# Side-chain swaps in a minibinder against a YdhG-like protein

The target is a bacterial YdhG-like domain-containing protein, and the sequence used may be just one domain of it.

Target sequence: MTNEKENIKVNAFIDRLKQWQEEFKILREIINETELTEDYKWMHPCYTLDDKNVVIIQDFKHYCALLFEKGAIMEDPYQSLIQQTKNVQAARQLRFESLDEVNQRRDEIKWYVEEAIRIEKSGKKVPMKKLKTMICLKNYKQN

The binder is a 72-residue helical minibinder that starts as: MKKLISLLKKAAKTKGDPEDLEKVLAEARKYKDQRDEAMNEAMKVLKEYGEEEDDSVLEQIAFALLLDVFNQ

Predicted starting complex, target first:
Amino acid sequence: MTNEKENIKVNAFIDRLKQWQEEFKILREIINETELTEDYKWMHPCYTLDDKNVVIIQDFKHYCALLFEKGAIMEDPYQSLIQQTKNVQAARQLRFESLDEVNQRRDEIKWYVEEAIRIEKSGKKVPMKKLKTMICLKNYKQN
Amino acid sequence: MKKLISLLKKAAKTKGDPEDLEKVLAEARKYKDQRDEAMNEAMKVLKEYGEEEDDSVLEQIAFALLLDVFNQ
């Protein structure tokens, strides 16, 4: 049976993952229970409402994540949204370090995805300041 | 677009030195009408250099800051 929501490029991406493959499958399942449309952009699974990006699934060496493009104006009742640095204005992440964690947080994940949809439907935009020069990255020293 | 890619590669080699990343963001502003193409090319560079590092902090930060540039 063909799953009408599954994007073929996302299938290929997930099939080739060396880490986080099962986590991506669950995150995909949760997001596809919503009204978002699955797309493939910027080398990642990307989920849209009326062609506007709402949430992106990301893979990193030490975690996988959901990135919410308007995360700064979403409600955060689980206190789980992470600002990548103080200079990042709009995007926020949920981060996951194991399959068990994703499974334990299914209701939370669904809540944040639905909150992101609510924000997008509202038409609200993140208030943006012009980016300052001088981004302080030296604090992630390699030792 | 070649200059943007070159600046991204330099920033990756210097592990996100603030001056190098600032140059990336300044150059990226020229591509607001080409957001998807610019992000695709940036991700190719960042994914290549992220695999060479045990830490993908630069990829995470650069991605989010590039989005801010394109949303201004």

The site spans several of the target's strands and loops, including Trp42 to His44, Asp59 to Glu69, Gln84 to Arg95 and a stretch near the C terminus. All structures here come from modelling, and all effects on binding are predictions made by evaluating those models, not measurements. Each mutant is compared with the baseline, the best design up to that point.

## N71M

Binder Asn71, on helix 4, only grazes the target's Glu69 and Met128. What happens with methionine in its place?

The mutant comes out about level in the prediction, so the baseline stays. Methionine rests against both residues and the target's Ala90, but the extra contact brings no evident gain.

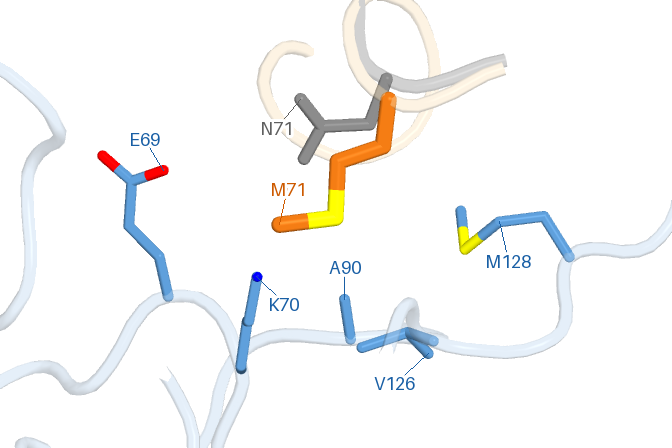
N71M near the target's Glu69, Ala90 and Met128, with the old side chain gray, the new one orange and target residues blue. Only one of the repeated predictions is pictured each time, with dashes for its possible hydrogen bonds; only those that persist from model to model count as bonds in the text.

## D68L

Binder Asp68, on helix 4, hydrogen-bonds to the target backbone at Gln89 and Ala90 and touches Met128. How does leucine compare?

It falls far behind in the prediction, and the model cannot place the binder reliably. Leucine is similar in size but cannot accept hydrogen bonds, so it probably removes an anchor to this loop.

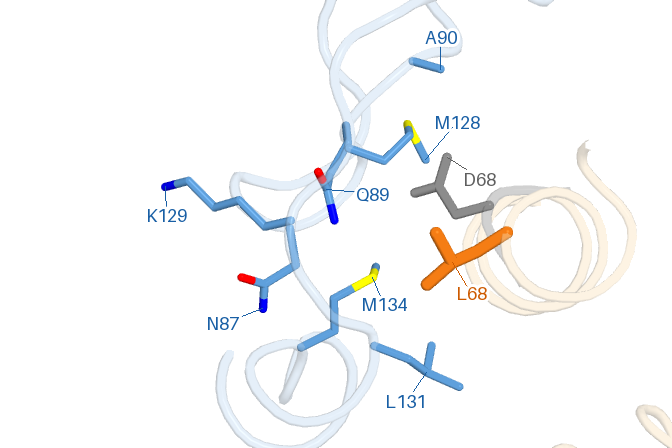
D68L with the target's Gln89, Ala90 and Met128.

## A64Y

What follows when binder Ala64, which sits on helix 4 against the target's Val88, grows into tyrosine?

This mutant comes out behind in the prediction. The ring adds contact with the target's Leu67 and Gln84 and a hydrogen bond to Gln93. However, binder Gln60 loses its hydrogen bonds to the target's Tyr63 and Arg95, and binder Ile61 leaves Thr85. The bulk seems to disturb its neighbors.

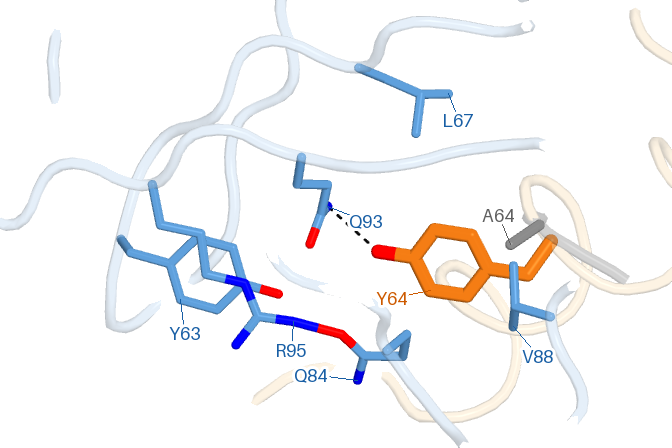
A64Y among the target's Leu67, Gln84, Val88 and Gln93.

## F63N and V69P

On helix 4, binder Phe63 nestles against the target's Trp42, Ile56 and Leu67, while binder Val69 just brushes Leu131. How do asparagine and proline fare in their respective places?

The prediction puts the pair far behind. The binder shifts, Asn63 ends up by the target's Gln84, Thr85 and Val88, and Pro69 holds no contact. A polar group may suit the hydrophobic patch poorly, and proline may distort the helix, but the effects cannot be separated.

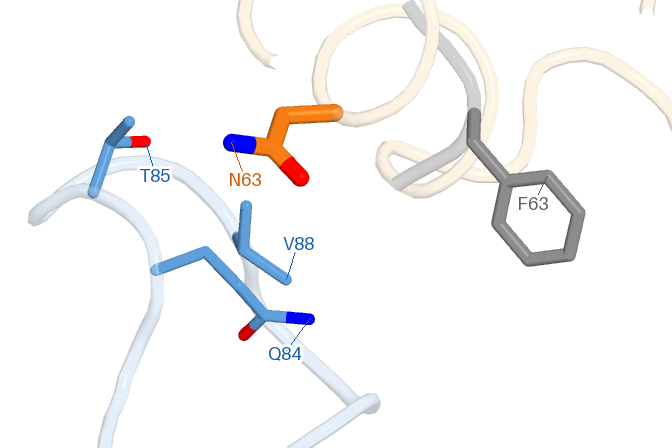
F63N with the target's Gln84, Thr85 and Val88, the old binder overlaid on the new pose.

## G50R and N71L

Binder Gly50, in the loop between helices 3 and 4, has no lasting target contact, and binder Asn71 skims Glu69 and Met128. What do arginine at 50 and leucine at 71 do together?

They come out ahead in the prediction and become the baseline. Arg50 forms a salt bridge with the target's Asp59 and a hydrogen bond to its backbone, while Leu71 leans on Met128. Binder Asp36 also gains a salt bridge to the target's Lys41. Both swaps offer complementary chemistry, and neither can take sole credit.

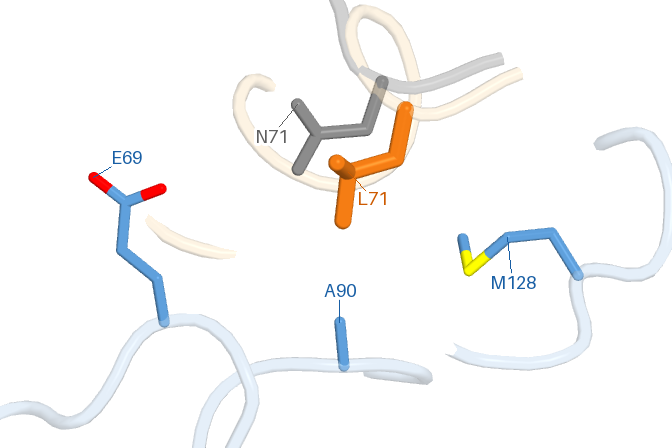
N71L beside the target's Glu69, Ala90 and Met128.

## E22K and F63L

Binder Glu22, on helix 2, lies against the target's Leu137, and binder Phe63 covers Trp42, Ile56 and Leu67. What if they become lysine and leucine, respectively?

In the prediction, this combination comes out behind. Lys22 finds no stable partner, and Leu63 keeps only Trp42. Binder Lys47 also loses its hydrogen bond to the target's His44. The cost could come from either swap or both.

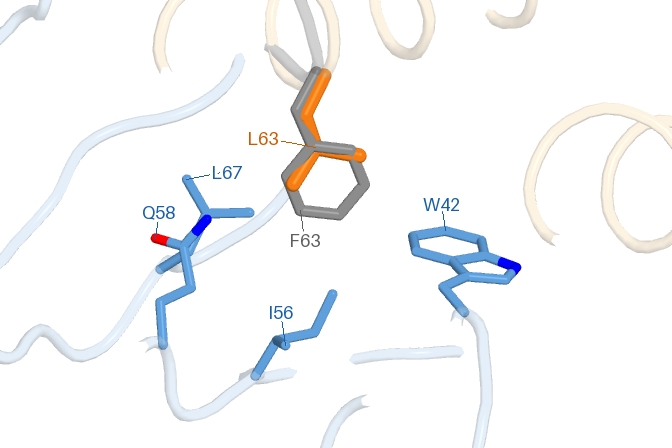
F63L with the target's Trp42, Ile56 and Leu67.

## F63Y

Tyrosine adds only a hydroxyl to binder Phe63, which meets the target's Trp42, Ile56 and Leu67. What difference does that make?

The mutant lands far behind in the prediction. The ring keeps Trp42 but trades Ile56 and Leu67 for the target's His44 and Gln58, hydrogen-bonding to the histidine. The hydrophobic patch probably accommodates a polar group badly, and the new bond does not compensate.

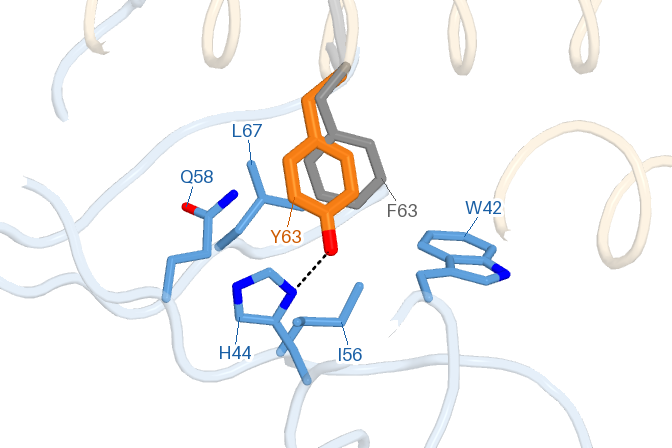
F63Y amid the target's Trp42, His44, Ile56, Gln58 and Leu67.

## R35P

Binder Arg35, on helix 3, lies against the target's Trp42 and forms a salt bridge with Glu69. How does proline do here?

Proline comes out behind in the prediction. It keeps neither contact, and the salt bridge from binder Asp36 to the target's Lys41 disappears too. The loss of a long, positive side chain is a likely cause, and helix strain may contribute.

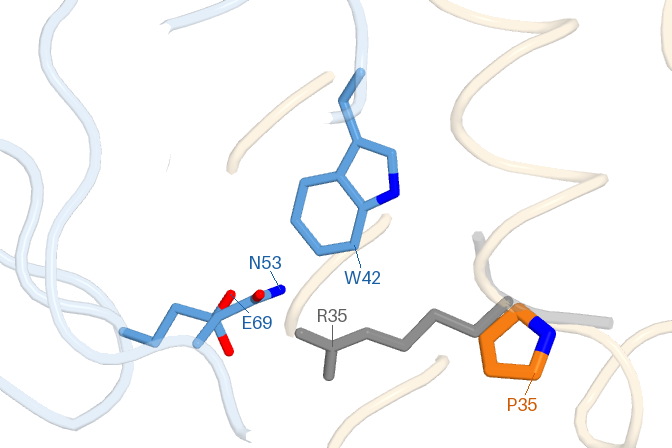
R35P near the target's Trp42 and Glu69.

## M39F and L67Q

Binder Met39, on helix 3, and binder Leu67, on helix 4, both touch the target's Trp42, and the leucine also meets Glu69. What comes of phenylalanine at 39 with glutamine at 67?

The pair finishes far behind in the prediction, with no dependable binding arrangement. A rigid ring could crowd the tryptophan, or a polar amide could spoil its hydrophobic surroundings. This mutant cannot distinguish the two.

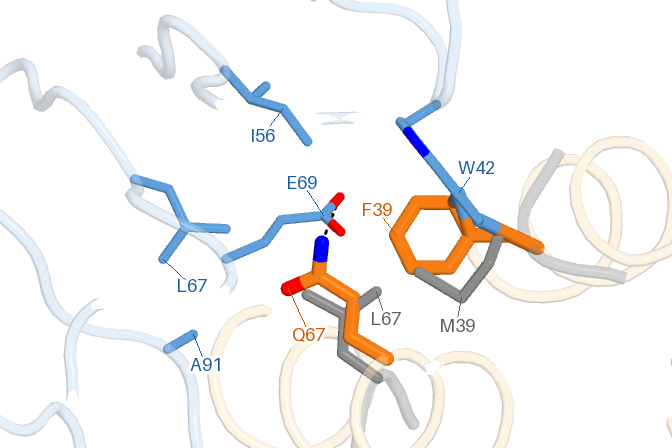
L67Q and M39F with the target's Trp42, Leu67 and Glu69.

## G16V and M43R

Binder Gly16, in a loop, makes a backbone hydrogen bond to the target's Tyr140. Binder Met43, on helix 3, rests on the target's Trp42 and Met43. Where does the design stand with valine at 16 and arginine at 43?

It comes out far behind in the prediction, and its placement becomes uncertain. Valine may restrict a turn that needs glycine's flexibility, while arginine brings charge to a hydrophobic contact. Either could be responsible.

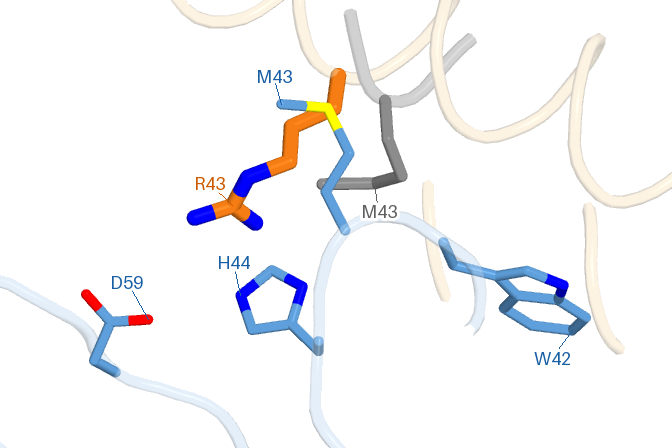
M43R beside the target's Trp42, Met43, His44 and Asp59.

## L25E and R50M

Binder Leu25, on helix 2, has only glancing contact with the target's Leu137, while binder Arg50 pairs with Asp59. What is the effect of glutamate at 25 and methionine at 50?

The prediction leaves this mutant far behind. The binder moves, Glu25 meets the target's Leu131, and Met50 has no persistent contact. Losing the salt bridge and putting a charge among leucines are both plausible costs.

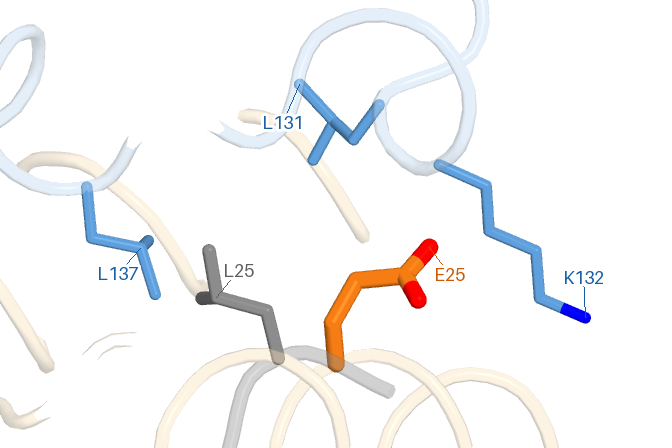
L25E near the target's Leu131, Lys132 and Leu137.

## L67K

Binder Leu67 touches the target's Trp42 and the acidic Glu69. How does lysine compare?

Lysine comes out far behind in the prediction. It does form a salt bridge with Glu69, keeping Trp42 and reaching the target's Leu67, but binder Lys47 loses its bond to His44. Partly burying a charge beside the tryptophan probably costs more than the ion pair returns.

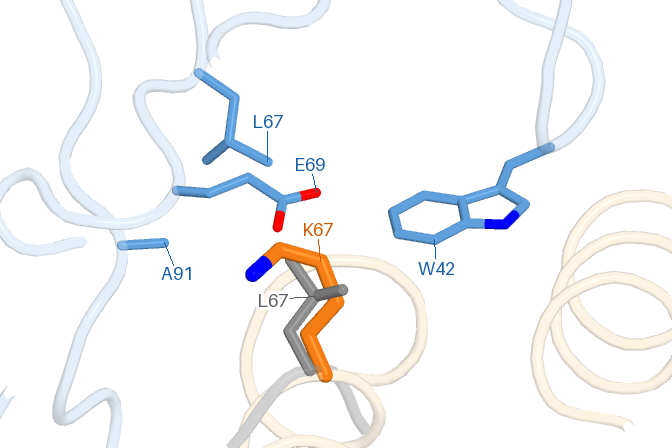
L67K with the target's Trp42, Leu67 and Glu69.

## N40I

On helix 3, binder Asn40 touches the target's Trp42 and hydrogen-bonds to its backbone. What does isoleucine change?

The swap puts the design behind in the prediction. Ile40 still touches the tryptophan but cannot make the hydrogen bond, and the binder's polar links to the target's Lys41 and His44 also vanish. The amide likely helps hold this helix in position.

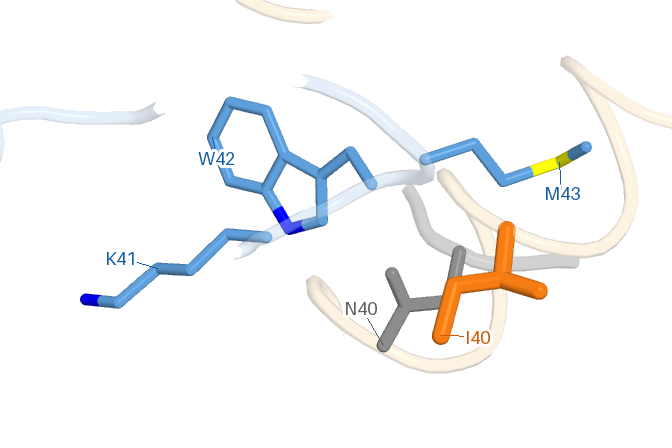
N40I against the target's Lys41, Trp42 and Met43.

## Q60N

Binder Gln60, on helix 4, contacts the target's Phe60 and Tyr63 and hydrogen-bonds to the tyrosine. What happens when it is shortened to asparagine?

This mutant comes out ahead in the prediction and is the new baseline. Asn60 retains the Phe60 contact and Tyr63 bond and adds a hydrogen bond to the target's Gln93, although binder Asp36 loses its salt bridge to Lys41. The shorter amide appears to fit this polar cluster better.

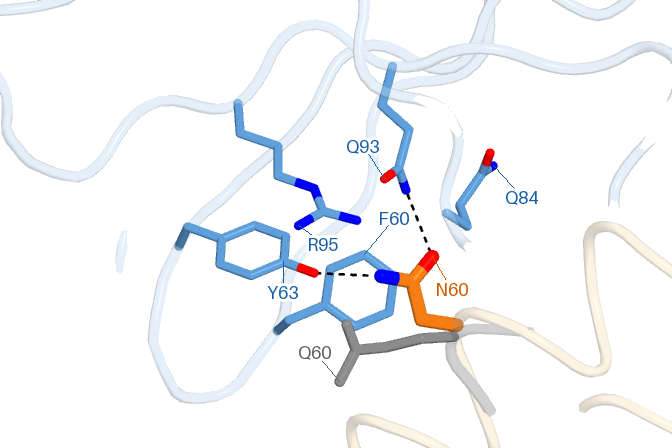
Q60N among the target's Phe60, Tyr63 and Gln93.

## R50K

Binder Arg50 engages both the side chain and backbone of the target's Asp59. How does lysine, with the same charge, perform?

It comes out behind in the prediction. Lys50 keeps the backbone hydrogen bond but not the salt bridge, and binder Lys15 and Gly16 lose their bonds to the target's C-terminal loop. Arginine's broad guanidinium group probably reaches both parts of Asp59 more easily.

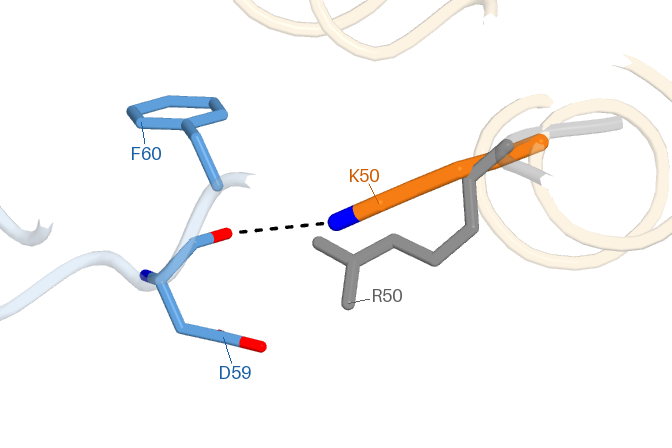
R50K beside the target's Asp59 and Phe60.

## E53S and F63I

On helix 4, binder Glu53 scarcely reaches the target's Lys61, while binder Phe63 sits against Trp42, Ile56 and Leu67. What results from serine at 53 and isoleucine at 63?

The pair comes out roughly even in the prediction, and the baseline stays. Ser53 has no consistent contact, and Ile63 only skims the target's Gln58 and Leu67. The contacts do not explain why so little is lost, but the ring is evidently dispensable in this combination.

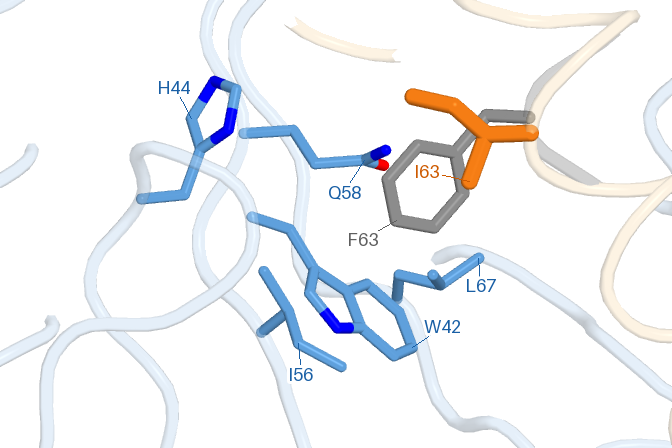
F63I with the target's Trp42, Ile56, Gln58 and Leu67.

## The resulting design

The best design carries G50R, N71L and Q60N. It comes out far ahead of the start in the prediction, with a confidently modelled interface.

Final sequence: MKKLISLLKKAAKTKGDPEDLEKVLAEARKYKDQRDEAMNEAMKVLKEYREEEDDSVLENIAFALLLDVFLQ

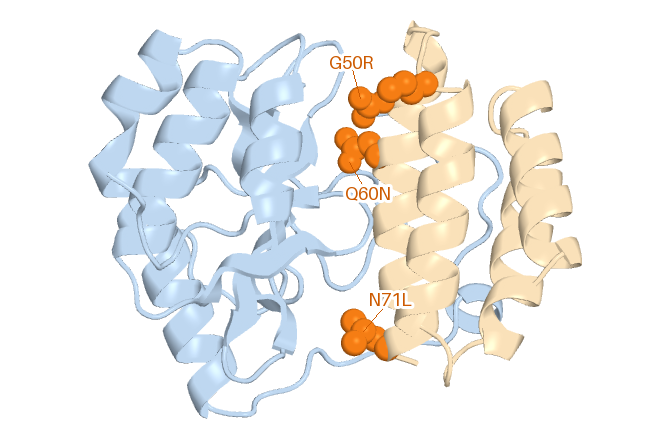
The final complex, with the target pale blue, the binder pale orange and side chains that differ from the start as orange spheres.

## What this target wants from a binder

The predictions favor a largely hydrophobic surround for the target's Trp42, supplied by binder Met39, Met43, Phe63 and Leu67, though the methionines were changed only in paired swaps. Position 63 appears to prefer a nonpolar side chain, not necessarily an aromatic one.

Around that core, they favor well-placed polar groups on the binder: Asp68 and Asn40 for the target's backbone, Arg35 for Glu69, Arg50 for Asp59, and Asn60 for Tyr63 and Gln93. A small residue suits binder position 64, and Leu71 fits against the target's Met128, although its own contribution is unresolved.

The predictions argue against a hydroxyl on the ring at binder position 63, a positive charge at 67, bulk at 64, proline in the contacting helices, and hydrophobic replacements for side chains that bond to the target's backbone. A new hydrogen bond or salt bridge is not enough if it disturbs the surrounding fit.